Fitting a minibinder to a response regulator

The target, a DNA-binding response regulator from Bacteroidota, poses a problem of mixed chemistry. Its site sets leucines and prolines among tyrosines, lysines and acidic side chains, so a binder must cover nonpolar surface while leaving the neighboring polar groups with water or a partner.

The target sequence is: MKKKCLIVDDEPLACKLLSNYLGKRGGFDVVAECSDPIKALDVLRSQKVDIMFLDIQMPQMTGIEFLKSLKHPPQVIITTAYTEYALEGFELDVVDYLLKPITFERFIRAVNKYLKISQQHESVSGRQTACCTVGGAFIFVKENKKVLKLPLRDILYIEGLSEYVKIYTSRKNIVTKASMTSMEEKLFDNDFMRIHKSYIVSLNKMEAFTTNSIEIAGRKLPVGRSYKNRLSEVLQGNGSFTVN

The starting design is a helical minibinder of 74 residues: MSLSAAERREGRKRYRQLAGTFRQLRQDGIPVSRLSRAEIRRVLRFIDALLALPGGVLSRAQRRTLRRMRRILQ

Here is the predicted structure of the unmutated complex.
Amino acid sequence: MKKKCLIVDDEPLACKLLSNYLGKRGGFDVVAECSDPIKALDVLRSQKVDIMFLDIQMPQMTGIEFLKSLKHPPQVIITTAYTEYALEGFELDVVDYLLKPITFERFIRAVNKYLKISQQHESVSGRQTACCTVGGAFIFVKENKKVLKLPLRDILYIEGLSEYVKIYTSRKNIVTKASMTSMEEKLFDNDFMRIHKSYIVSLNKMEAFTTNSIEIAGRKLPVGRSYKNRLSEVLQGNGSFTVN
Amino acid sequence: MSLSAAERREGRKRYRQLAGTFRQLRQDGIPVSRLSRAEIRRVLRFIDALLALPGGVLSRAQRRTLRRMRRILQ
């Protein structure tokens, strides 16, 4: 029997992402996607909901205020763009917290946590998710059979090695099977820039540059001919980035 | 036209939510054609609200990303 899900989020892309993840996982039936808490209340009153995905940030009422107003809430997975609300969530009995944008890996862990609770017939206090740790954005990378959580602030630059990339960090270097294009997409809008077919650099860690090279972590990295115009635009564009 | 520091932070957070989720949909192979016309109109309104923010809140690269997203959705 499929578990009945409610998605409460004012962002249509977030609802679509979650509904596709639920469909891909299977075993769930999305009974509604509500853009506001009033419609969500109507659904909760009219039918049984086994699990609710709830956005904390909503225009009319915060998701936390909404959750506290429910006398008999379903099992809840909170979604948020704000890491600061994870601390407040320790006072709530929720299954998990998901930091937006939600990856399929993180979604699957939260859902498996819910299903484990459902099989044991016990309520389980929701602890924070890995993506809700203080310190901002991260990516998941696979090293051998392990999936590593890698904070973006630790990444210096990335080097392409045929079918692999080598990620240079402040601590250790990581080799993972990925393309430079897939890494560029994962790092989209996080102050990284591809400067060469074989290099992506952190703009926040860049030490110096010329028309043909970037210095980072004591290394001099070449700037590819087709990348020079894009780099020039970024370095001149907002003045918030300074290189000596 | 200037905004408070809090308003600028909120604008940048809204940009990151929208652009991040859009990127995640594309990375996961979820086509935007699965959005209803009403959902697309709501997303376009969010994009236009962000583009209407005063200069300096969003970078030129961020504004280009928003305009690209708008073209894809239209």

Every structure and effect described here is computed, not measured. Each mutant is made from the best design so far and compared with it, and all edited positions belong to the binder.

The first mutant changes Q to L at position 17, I to V at position 30 and E to R at position 39. Checked computationally, it looks like a large downgrade. Originally, Q17 lies against target A81, I30 meets target N20, and E39 forms a salt bridge with target K16. The mutant cannot be placed reliably. Reversing a charge beside that lysine could cause repulsion, but the three effects cannot be separated.

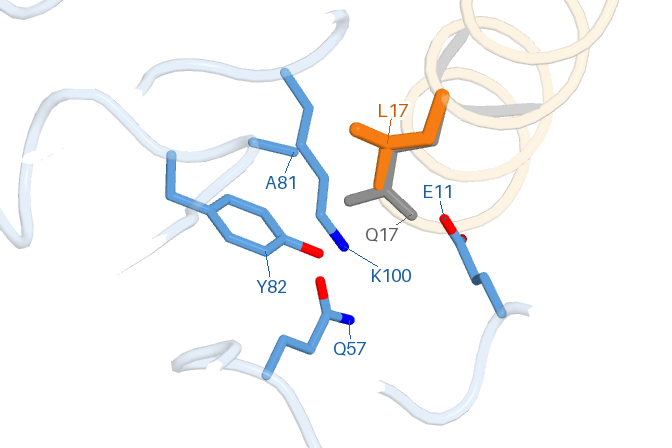
Q to L at position 17, laid onto the earlier pose near target A81, Y82 and K100, with the old side chain gray, the new one orange and target residues blue. Dashes in these pictures mark polar contacts in a single prediction; the text counts only contacts that most of the models share.

The mutant with Q to H at position 62 is predicted to bind about as well as the best design so far. Neither side chain keeps contact with the target from this spot in the third helix, which probably explains the indifference. The edit is not kept.

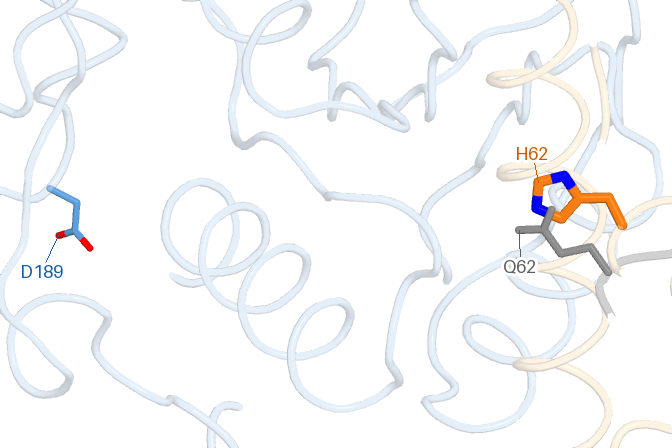
Q to H at position 62, shown with target D189.

With K to R at position 13, R to Q at position 23 and D to M at position 28, predicted binding stays about where it was. R13 retains the contact with target Y82 and adds target A81, while position 23 remains without a lasting partner. M28 gives up a hydrogen bond to target Y21 but rests against that ring and target K24. Other contacts come and go, so gains and losses may cancel. The starting design stays.

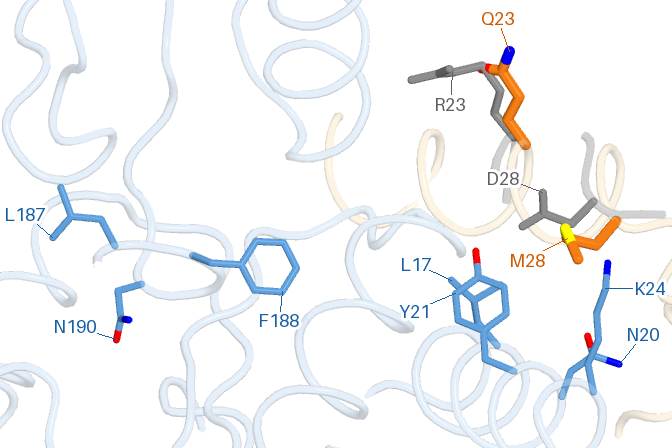
D to M at position 28 and R to Q at position 23, with target residues including N20, Y21 and K24.

Changing T to M at position 21 looks, by computation, like a downgrade. The threonine sits in the first helix against target L13, and the methionine mutant has no dependable placement. A longer side chain may lack room here, even though it suits leucine chemically.

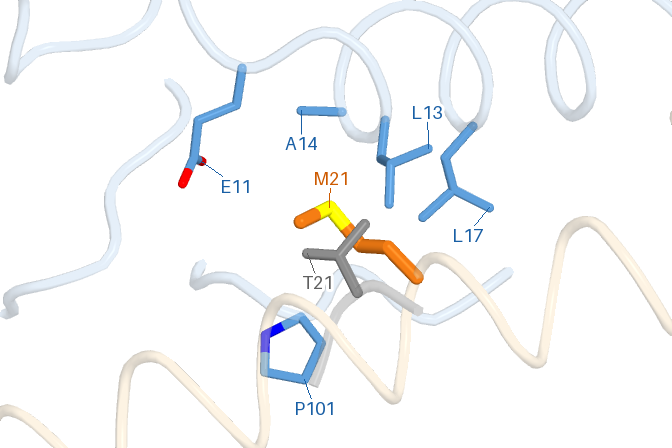
T to M at position 21, with target L13, A14 and L17.

The mutant with K to F at position 13, Q to D at position 27 and D to Y at position 28 is a weaker predicted binder. Beforehand, K13 leans on target Y82, D28 hydrogen-bonds to target Y21, and Q27 has no regular partner. The new complex is too uncertain to show whether either ring or the new acid is responsible.

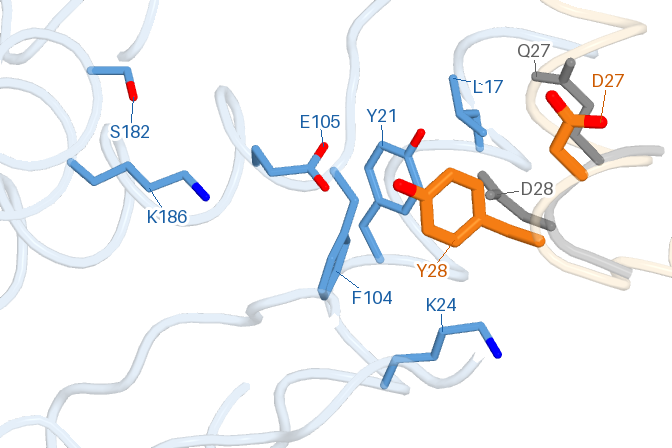
D to Y at position 28 and Q to D at position 27, with target Y21, K24 and F104.

For R to M at position 14, Q to I at position 24 and D to H at position 28, modelled binding gets worse. In the starting design, R14 grazes target D10 and E11, Q24 meets target L17 and T103, and D28 engages target Y21. No clear arrangement emerges for the mutant, and the loss belongs to the combination.

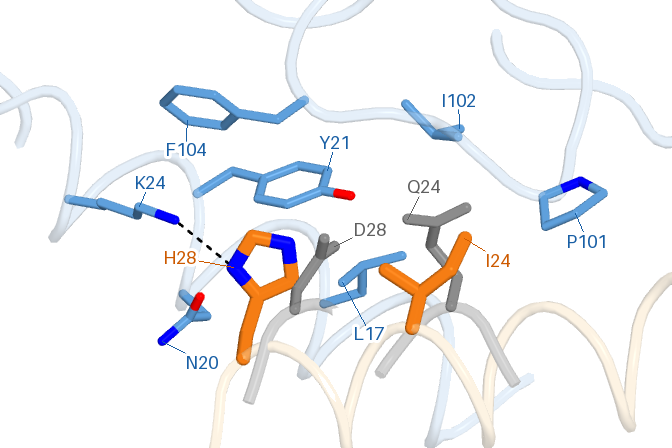
Q to I at position 24 and D to H at position 28, with target L17, Y21 and P101.

Checked in silico, R to L at position 23 looks like a large downgrade. Binder R23 has no persistent contact with the target, yet the mutant loses a well-defined placement. The contacts do not explain this result.

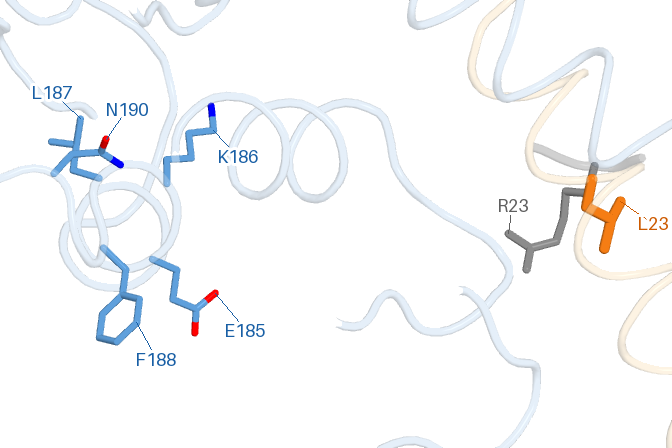
R to L at position 23, shown with target E185, K186 and L187.

The mutant with Q to A at position 17, set against the best design so far, is a far stronger predicted binder. Glutamine lay against target A81, whereas alanine meets target K100, and the binder shifts. Binder E10, L18 and T21 gain packing against target Y82, E11 and L17, respectively. Meanwhile, binder D28 leaves target Y21, and binder R34 loses a backbone hydrogen bond to target K16. The small methyl group plausibly lets the first helix settle more snugly. This edit is carried forward.

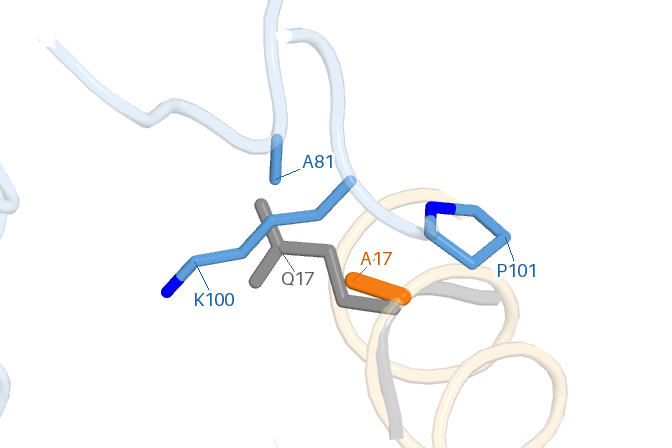
Q to A at position 17, with the old binder laid onto the new pose near target A81, K100 and P101.

When it comes to L to V at position 25, expected binding is essentially unchanged. Leucine reaches target L13, K16 and L17, while the shorter valine reaches only the two leucines. Those nonpolar contacts appear sufficient, but the edit is not adopted here.

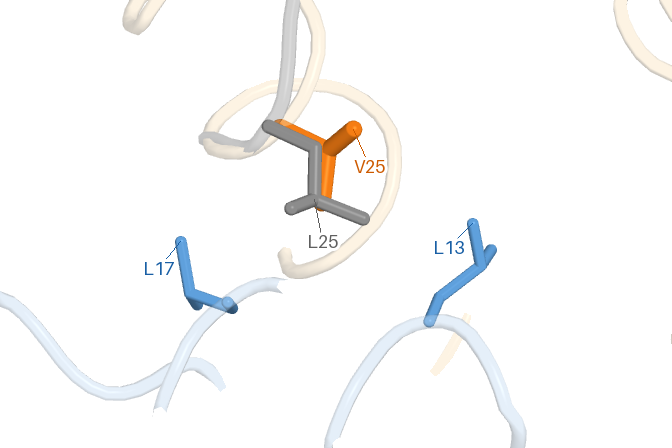
L to V at position 25, with the old binder laid onto the new pose beside target L13 and L17.

The next mutant combines A to R at position 17, T to S at position 21 and L to V at position 25. The calculation suggests a large downgrade, with no trustworthy structure. Since valine alone is tolerated, suspicion falls on the other edits. Arginine puts bulk and positive charge where alanine met target K100, and serine removes a methyl group from a residue touching target L13 and L17. Either could contribute.

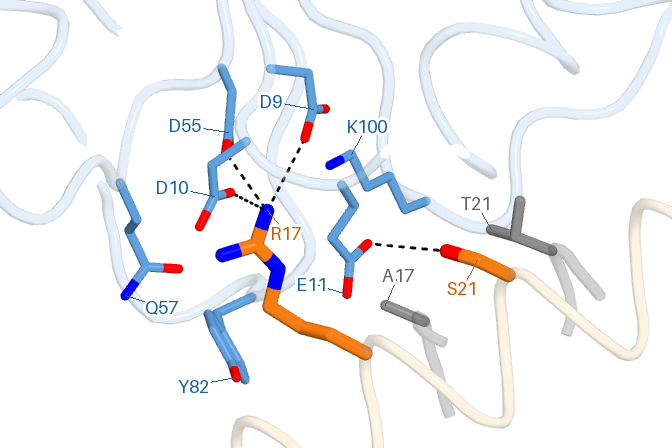
A to R at position 17 and T to S at position 21, with target E11, Y82 and K100.

The mutant with R to Y at position 9, L to F at position 25 and R to Y at position 42 is modelled as a weaker binder. Y9 brushes target Y82 and E84, where arginine had no steady partner. Y42 keeps the contact with target P12 and adds a hydrogen bond to target D10. However, F25 loses target L17, and binder F46 loses target D10 and E11. The lost packing may outweigh the new bond.

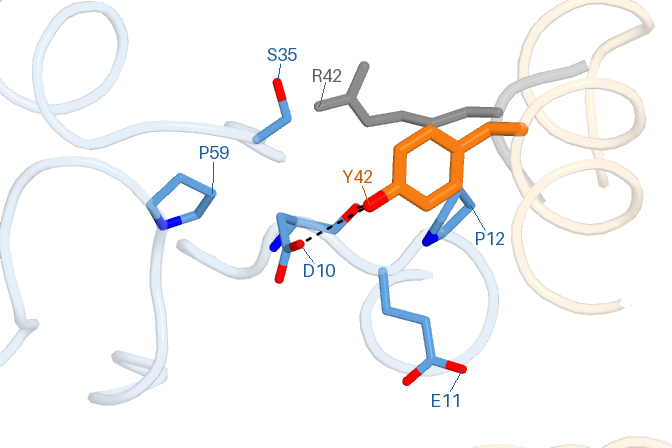
R to Y at position 42, with target D10, E11 and P12.

With T to H at position 21, predicted binding gets far worse. Threonine nestles against target L13 and L17, while the histidine mutant cannot be positioned with confidence. Together with the methionine result, this suggests a space too tight for larger side chains, whether polar or nonpolar.

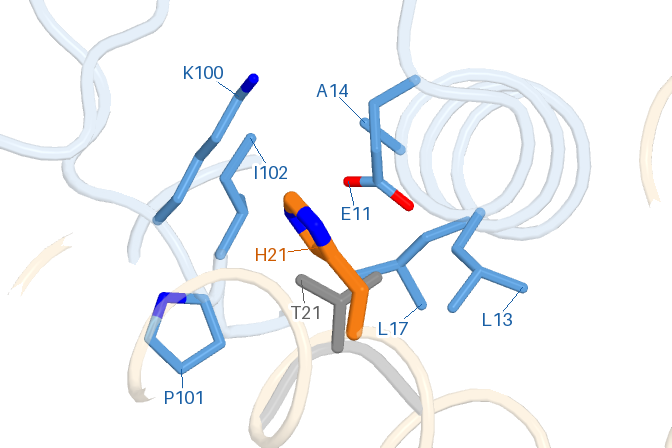
T to H at position 21, laid onto the earlier pose near target L13, A14 and L17.

Checked computationally, Q to L at position 24 looks like an upgrade. In the best design so far, glutamine touches target L17 and hydrogen-bonds to target Y21. Leucine keeps the first contact and trades the bond for packing against target P101. A hydrocarbon side chain probably suits this leucine and proline surface better than an amide does. The edit joins A17.

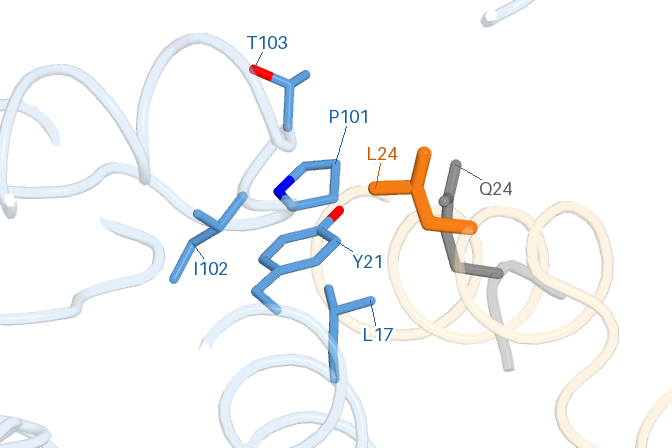
Q to L at position 24, with target L17, Y21 and P101.

The mutant with L to V at position 25, D to H at position 28 and L to F at position 35 is a stronger predicted binder. V25 releases target K16 but holds target L13 and L17. D28 had a hydrogen bond to target N20 and a salt bridge with target K24; H28 instead lies against target Y21 and hydrogen-bonds to that lysine. In the binder's loop, F35 extends leucine's contact with target K16 to target P12 and L13, and I30 gains target L17. Broader nonpolar coverage may explain the gain, though no single edit can claim it. All three are kept.

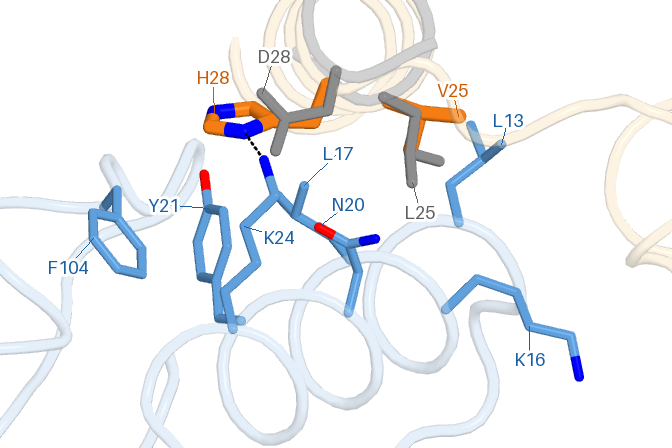
D to H at position 28 and L to V at position 25, with target L13, L17, Y21 and K24.

As for F to Y at position 35, computed binding gets worse. Tyrosine retains target L13 and K16 but loses target P12, and binder A17 loses a contact it now has with target A81. The added hydroxyl may displace the ring because it needs room and a polar partner. Phenylalanine stays.

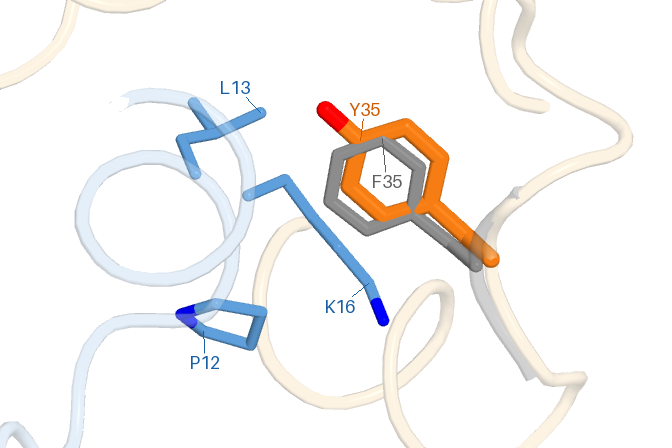
F to Y at position 35, with target P12, L13 and K16.

The best design overall carries A17, L24, V25, H28 and F35. It is predicted to bind far better than the start, with a confidently modelled interface.

Its sequence is: MSLSAAERREGRKRYRALAGTFRLVRQHGIPVSRFSRAEIRRVLRFIDALLALPGGVLSRAQRRTLRRMRRILQ

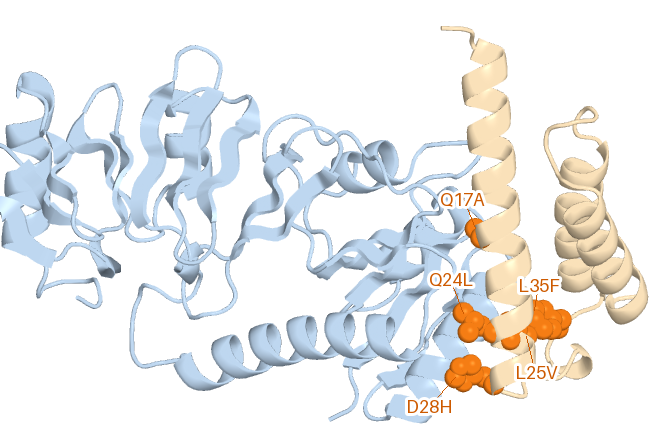
The whole final complex, with the target pale blue, the binder pale orange and side chains that differ from the start as orange spheres.

The predictions favor a binder that covers target P12, L13 and L17 with closely fitted, mostly nonpolar side chains. Binder L18, T21, F22, L24 and V25 supply these from the first helix, I30 and F35 from the loop, and V43 from the second helix. Polar partners line the rim: binder E10 with target Y82, binder K13 with target E84, binder H28 with target K24, and binder E39 with target K16.

On the binder, the favored choices are a small residue at position 17, threonine at 21, leucine at 24 and an aliphatic side chain at 25. Phenylalanine at 35 and histidine at 28 are favored in combination with valine at 25. The predictions argue against enlarging position 21, adding a hydroxyl to the ring at 35, or replacing R23 with leucine. Less certainly, because these edits came with others, they also argue against arginine at 17 or 39, each beside a target lysine.